User: The target is a lipocalin from Rhodobacterales.

Target sequence: MHKPCTSRTPPVHRRSAALAGLLLLFAGCGGFGEAPGYRDPEAPIAATTRFEPAEFAGTYYVVAAFVAEGQAPHALPVTYAWDSASENFDVGGGPGAPEARFAPLEVIKPGRLRPVGRSGVEDEIWVLWTDADYRTVVISDRAGSFGQILDRNPGGSPDRIAAARDILDWYGFDLSKLEMAK

Starting minibinder: DDVDEIFDRFLELLEKYAGGDEERREKVRRYARIMEEVKDRVSPAMVRRLRRARRRLERLDEDGDLSAERLFLRMDFIVEPLIDYVEEEEEDE

Backbone model:
Amino acid sequence: MHKPCTSRTPPVHRRSAALAGLLLLFAGCGGFGEAPGYRDPEAPIAATTRFEPAEFAGTYYVVAAFVAEGQAPHALPVTYAWDSASENFDVGGGPGAPEARFAPLEVIKPGRLRPVGRSGVEDEIWVLWTDADYRTVVISDRAGSFGQILDRNPGGSPDRIAAARDILDWYGFDLSKLEMAK
Amino acid sequence: DDVDEIFDRFLELLEKYAGGDEERREKVRRYARIMEEVKDRVSPAMVRRLRRARRRLERLDEDGDLSAERLFLRMDFIVEPLIDYVEEEEEDE
Repeated sequence: MHKPCTSRTPPVHRRSAALAGLLLLFAGCGGFGEAPGYRDPEAPIAATTRFEPAEFAGTYYVVAAFVAEGQAPHALPVTYAWDSASENFDVGGGPGAPEARFAPLEVIKPGRLRPVGRSGVEDEIWVLWTDADYRTVVISDRAGSFGQILDRNPGGSPDRIAAARDILDWYGFDLSKLEMAK
Repeated sequence: DDVDEIFDRFLELLEKYAGGDEERREKVRRYARIMEEVKDRVSPAMVRRLRRARRRLERLDEDGDLSAERLFLRMDFIVEPLIDYVEEEEEDE
């Protein structure tokens, strides 16, 4: 009698993709899938009710973001292109901007954007704040697994970044995990 | 550090920085009404958040880094939505 889930690893071969997939399935059998977040789940959070899609639209740079230890915010511009006929944002940017995976985003309530084809509140992208002229924007998901400070300028503005950091702190984000660009 | 003390301190700062600006004085009156509405409904978690906000504003004021623009911007996030926050928490009960 031998154990079919043995920890014995096969010799080094070019077929590791199938074996890695099998090992990942076994690693997923633990039963506790707590995804670490950057936000206190007991803290209140709300999307901005002052949200105008045409004003939010345009190109931003990520001037700060919650990222995994040892990483930095990406440097690519991100464009939110508003289409009033479909009431969706197309999301793109320079080649390879990861936010392009969100497109298309429908506006389901002021400041609450949902990727088309998704239905859960935890799949939504929330605009938490903008300054009066939509130069600086704070976005996240509700759970706080994602969060960014955006600005029309790559360097941002010290005063607007300070306000954005205060807003993130107010919504329960752990600012010690917020990385500034560069 | 009860909520009444925190709200009194917010109002002190708001009065100091509003000065003679009538639009800002109207906002102070609006914020005061919101504070009075929610003071007995604020959860312990919200009190901790409000206390942190107060301490940060006091530090900015002491350092000479607070302005009317900075204060009123932050109050629009801290105070203006408080009724909505409290109502959302009560619905989750």

Model: All structures and binding effects here are computed predictions, not measurements.

User: The first round changes the binder's Arg70 to Asp, Arg74 to Glu and Ile78 to Val, all in helix 4. On the target, Arg70 grazes Ala162, Arg74 forms a salt bridge with Asp166, and Ile78 rests against Trp170. What happens to binding?

Model: It probably deteriorates. The variant has no reliable placement, but two new acids near the target's Asp166 could replace attraction with repulsion.

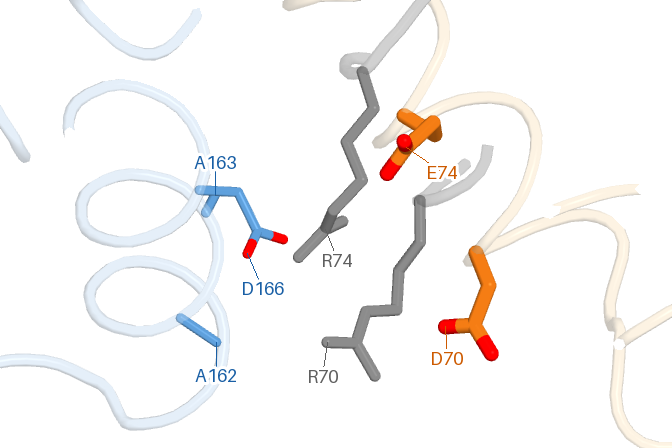
Arg74 to Glu and Arg70 to Asp near the target's Ala162, Ala163 and Asp166, with old side chains gray, new ones orange and target residues blue. In every panel, a dashed line is a polar contact in that particular model; some don't hold up in repeat predictions, and the text doesn't count them.

User: Next are Leu50 to Asp in helix 3, Arg70 to Tyr and Glu88 to Phe. Leu50 lies against the target's Trp170, and Glu88 brushes its Ile45. Is binding tighter or looser?

Model: Neither; it is predicted to bind about as well. The docking is too uncertain to explain why, and the starting design remains the current lead.

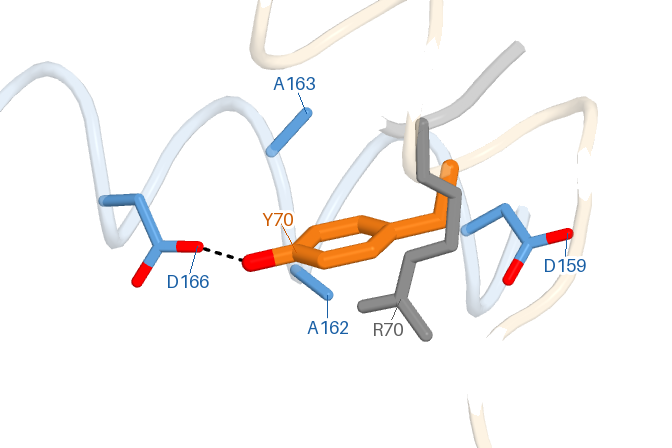
Arg70 to Tyr near the target's Asp159, Ala162 and Asp166.

User: Is binding lost with Arg52 to His and Arg56 to Leu? Both helix 3 arginines pair with the target's Asp169, and Arg56 also with Asp166.

Model: Yes, predicted binding declines. No dependable complex emerges, though removing both positive charges plausibly leaves those aspartates short of partners.

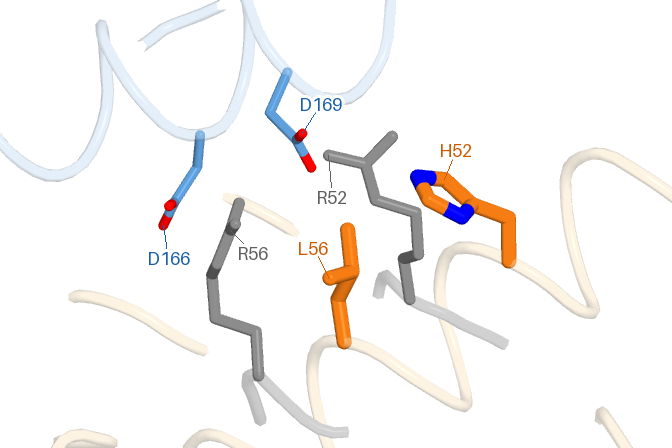
Arg56 to Leu and Arg52 to His beside the target's Asp166 and Asp169.

User: What happens with Phe77 to Tyr and Ile78 to Glu? Phe77 sits against the target's Trp129 and Ile167 and makes a backbone hydrogen bond with Trp170.

Model: Binding probably worsens. The arrangement is unresolved, but a hydroxyl and a charge may be costly to bury against this hydrophobic patch.

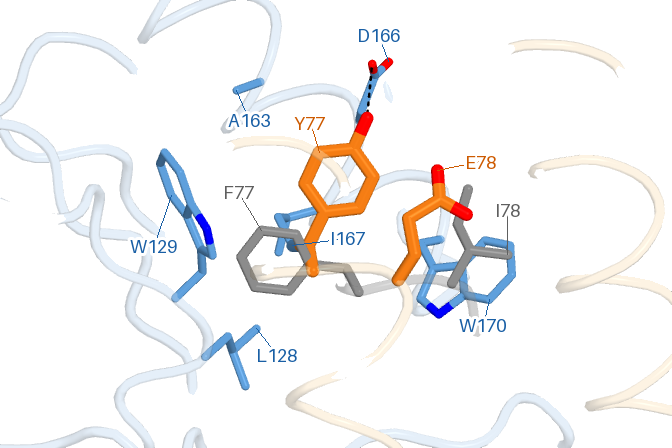
Phe77 to Tyr and Ile78 to Glu by the target's Trp129, Ile167 and Trp170.

User: Arg49, in helix 3, pairs with the target's Asp40 and touches Ala43 and Trp170. Do Arg49 to Trp and Ile78 to Phe tighten or loosen binding?

Model: They are expected to loosen it. Without a trustworthy structure, I can only suggest the lost salt bridge or crowding around the target's Trp170.

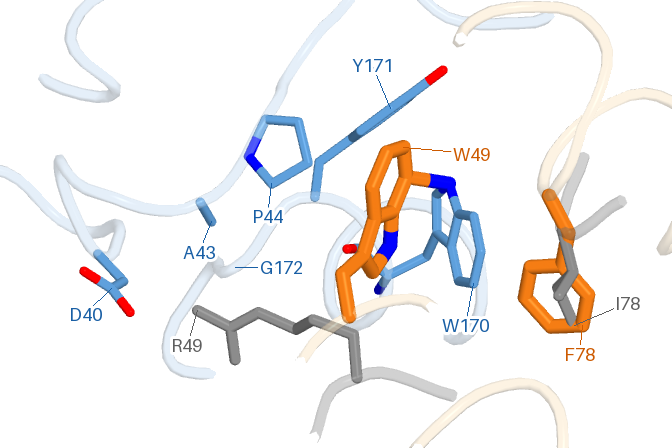
Arg49 to Trp and Ile78 to Phe around the target's Asp40, Pro44 and Trp170.

User: Is binding lost with Arg56 to Gln and Arg74 to Pro? Both arginines bridge to the target's Asp166.

Model: Yes, it is predicted to fall. The placement is uncertain, but neither replacement is charged, and proline may distort helix 4.

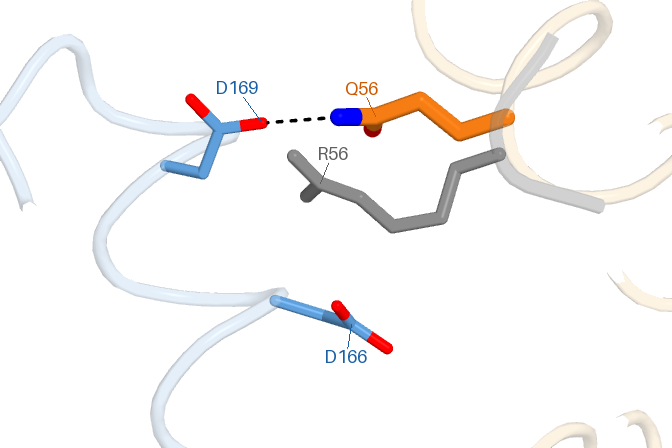
Arg56 to Gln near the target's Asp166 and Asp169.

User: What happens with Arg52 to Glu, at the bridge to the target's Asp169, and Phe77 to Arg, at its hydrophobic patch?

Model: Binding probably weakens, with no settled docking. Glutamate could repel that aspartate, and arginine may be too polar for the patch.

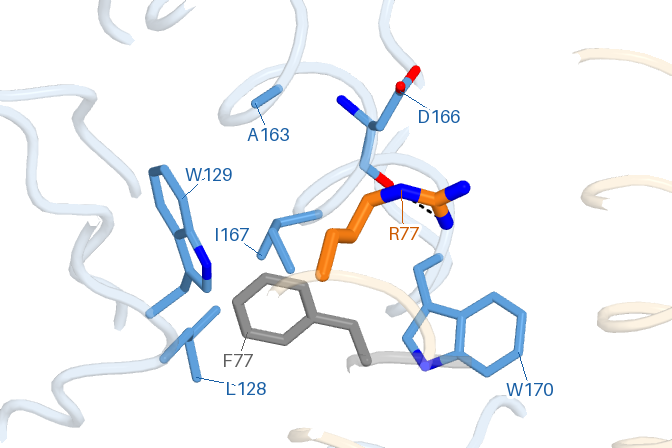
Phe77 to Arg by the target's Trp129, Ile167 and Trp170.

User: Leu50, Phe77 and Ile78 all contact the target's Trp170. Is binding tighter or looser with Leu50 to Glu, Phe77 to Lys and Ile78 to Leu?

Model: Looser, by prediction. The new contacts are unknown, though putting charges against a nonpolar surface is a plausible cause.

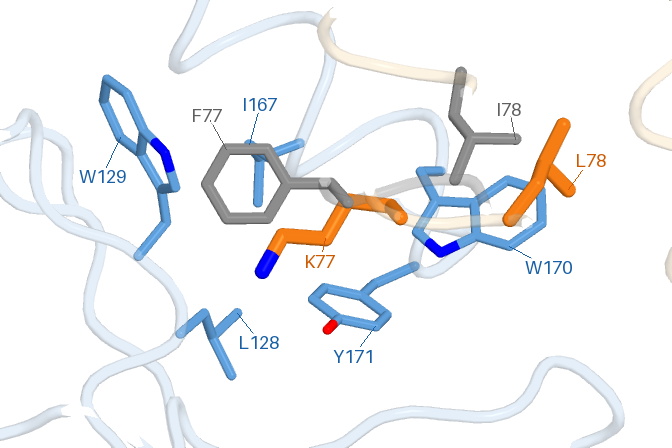
Phe77 to Lys and Ile78 to Leu near the target's Trp129, Ile167 and Trp170.

User: Is binding lost with Phe77 to Met, at that same patch, and Leu82 to Tyr, where the leucine has no lasting target contact?

Model: Yes, computed binding declines, again without a reliable complex. Methionine is hydrophobic, so the phenyl ring's shape may matter too, although Phe77 is never changed alone.

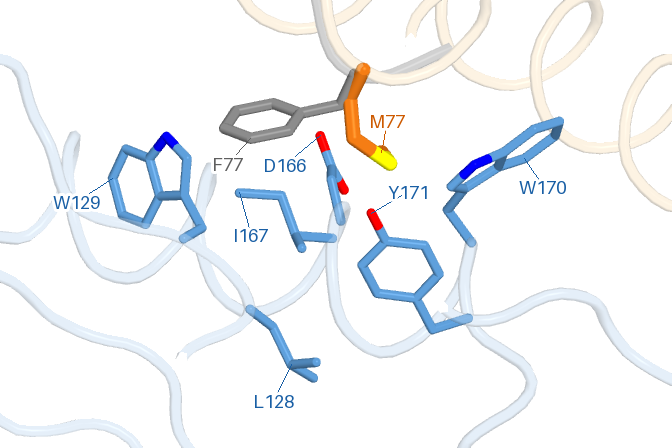
Phe77 to Met, overlaid on the earlier design's pose, near the target's Trp129, Ile167 and Trp170.

User: What happens with Pro81 to Asn and Glu88 to Ala in helix 4? Pro81 makes no consistent contact, and Glu88 only skims the target's Ile45.

Model: Binding probably improves greatly, and this becomes the current lead. Asn81 lies against the target's Trp170 and hydrogen-bonds to it and Tyr171, while Ala88 stays clear.

The binder also shifts. Its Ser67 and Glu69 reach the target's Asp159, and its Arg70 settles on Ala162. Its Met46 leaves the target's Pro44, and its Tyr85 loses contacts with Trp170 and Tyr171. The new hydrogen bonds and a helix relieved of proline may explain the gain, though Ala88 could contribute.

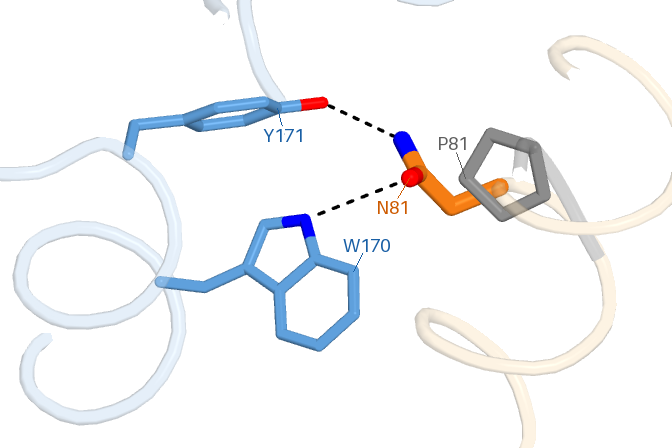
Pro81 to Asn beside the target's Trp170 and Tyr171.

User: Met46, in helix 3, rests on the target's Trp170, and Glu69, in helix 4, touches Asp159 despite their like charges. Do Met46 to Tyr and Glu69 to His bind more tightly or more loosely?

Model: Far more loosely, the prediction says. Both new residues keep those partners, but the binder's Leu73 loses the target's Trp129. The rigid rings may disturb the fit enough to outweigh any relief from repulsion.

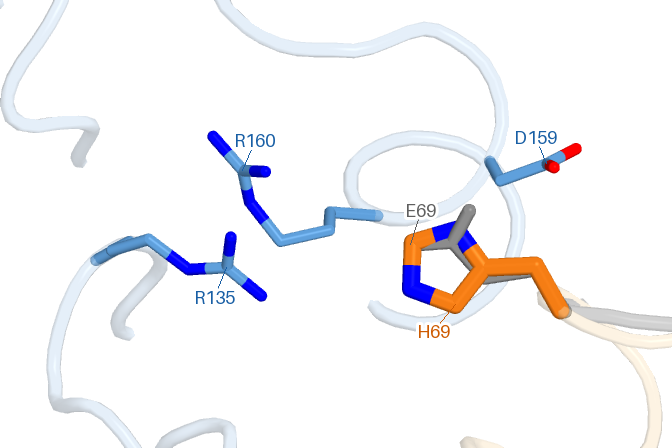
Glu69 to His near the target's Arg135, Asp159 and Arg160.

User: Is binding lost with Met46 to Ile and Arg70 to Glu? Met46 contacts the target's Trp170, while Arg70 now touches Ala162 and pairs with Asp166.

Model: Yes, predicted binding drops sharply. Ile46 no longer holds the tryptophan, although the binder's Ile78 regains it. Glu70 still touches the target's Ala162 but brings a like charge near Asp166. Either isoleucine's shorter reach or the lost salt bridge could be responsible.

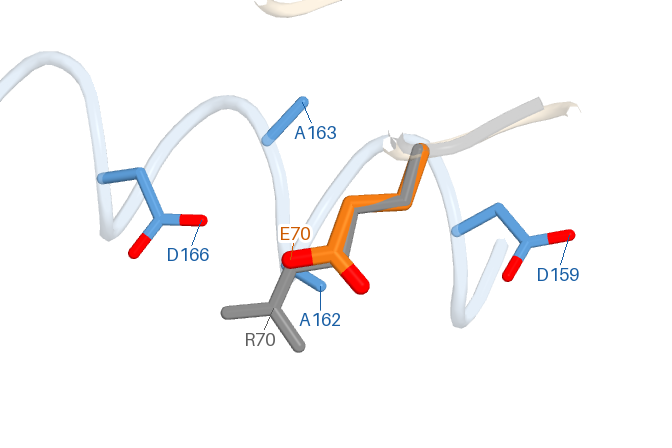
Arg70 to Glu near the target's Ala162 and Asp166.

User: What happens with Arg56 to His and Glu89 to Ala? Arg56 now bridges only to the target's Asp169, and Glu89 has no regular contact.

Model: Binding probably improves, making this the current lead. His56 just grazes the target's Asp166, and Ala89 remains off the interface. The binder's Ile78 gains contact with the target's Trp170, while its Asp84 slips off Thr49. These contacts do not clearly explain the gain.

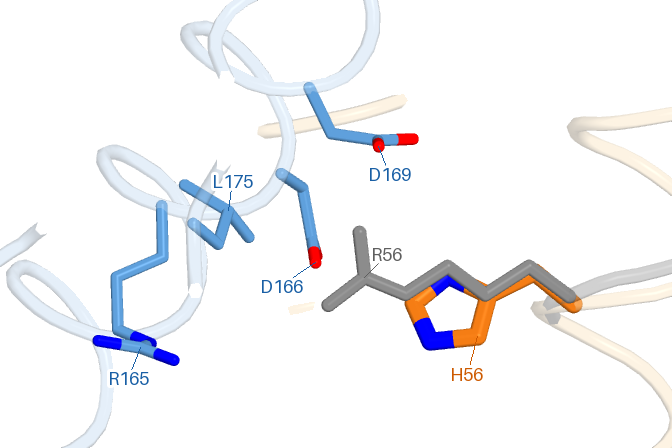
Arg56 to His near the target's Arg165, Asp166 and Asp169.

User: Is binding tighter or looser with His56 to Arg, Arg70 to Glu and Arg74 to Thr? His56 brushes the target's Asp166, and both arginines form salt bridges with it.

Model: Tighter, as modelled, so this is now the current lead. Arg56 pairs with the target's Asp166 and touches Asp169, though it nears the positive Arg165. Thr74 hydrogen-bonds to that same Asp166, and Glu70 lies along Ala162, Ala163 and Asp166. The binder's Glu69 also loses its charge clash with the target's Asp159.

Arg56 and Thr74 may satisfy the aspartate well enough to accommodate a nearby glutamate. Glu70's earlier setback may therefore reflect its different neighbours or the loss of Met46.

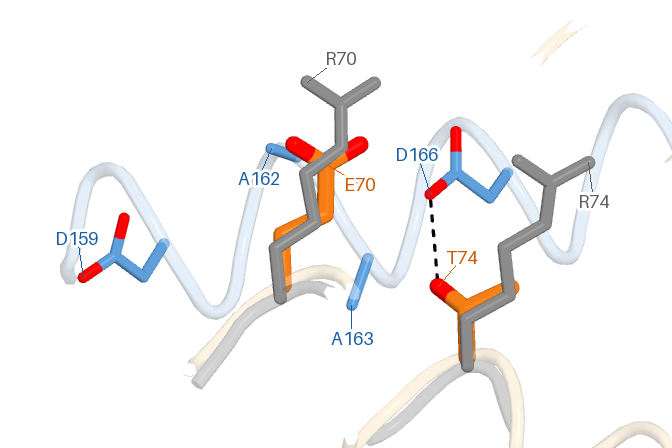
Arg70 to Glu and Arg74 to Thr by the target's Ala162, Ala163 and Asp166.

User: Is binding lost with Leu50 to Val and Glu70 to Asp? Leu50 touches the target's Trp170, and Glu70 spans Ala162, Ala163 and Asp166.

Model: Yes, predicted binding falls steeply. Val50 still reaches the tryptophan, but Asp70 packs only against the target's Ala162 while its charge stays near Asp166. The clash between the binder's Glu69 and the target's Asp159 returns. Shorter side chains may sacrifice packing without relieving repulsion.

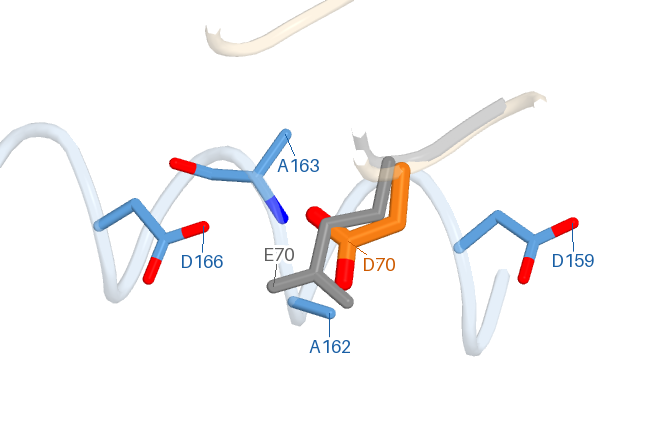
Glu70 to Asp near the target's Ala162, Ala163 and Asp166.

User: Which design is best overall?

Model: The one carrying Arg70 to Glu, Arg74 to Thr, Pro81 to Asn, Glu88 to Ala and Glu89 to Ala. It is predicted to bind far better than the start, with a confidently modelled interface.

Final sequence: DDVDEIFDRFLELLEKYAGGDEERREKVRRYARIMEEVKDRVSPAMVRRLRRARRRLERLDEDGDLSAEELFLTMDFIVENLIDYVEAAEEDE

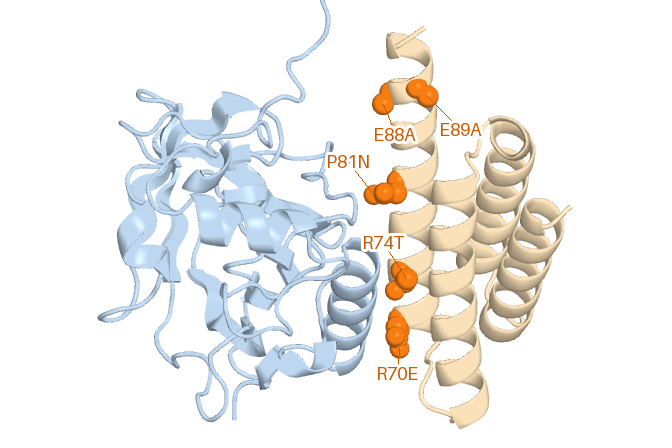
The final complex, with the target pale blue, the binder pale orange and side chains that differ from the start as orange spheres.

User: What does this target want from a binder?

Model: The predictions favor enclosing the target's Trp170 with the binder's hydrophobic Met46, Leu50, Ala53, Phe77 and Ile78, alongside Arg49. The binder's Leu73 and Phe77 cover the target's Trp129, and Asn81 offers a small amide to Trp170 and Tyr171.

The target's acidic residues suit positive charges or hydrogen-bond donors: Arg52 for Asp169, Arg56 and Thr74 for Asp166, and Ser67 for Asp159. At the edge, the binder's Asp84 hydrogen-bonds to the target's Thr49. Binder position 70 seems to suit a long side chain, even an acidic one when the target's Asp166 has other partners.

The predictions argue against replacing the binder's Phe77 or Met46, keeping proline at 81, or stripping the target's Asp166 and Asp169 of partners. Since substitutions always come in groups here, each single-position preference remains an inference.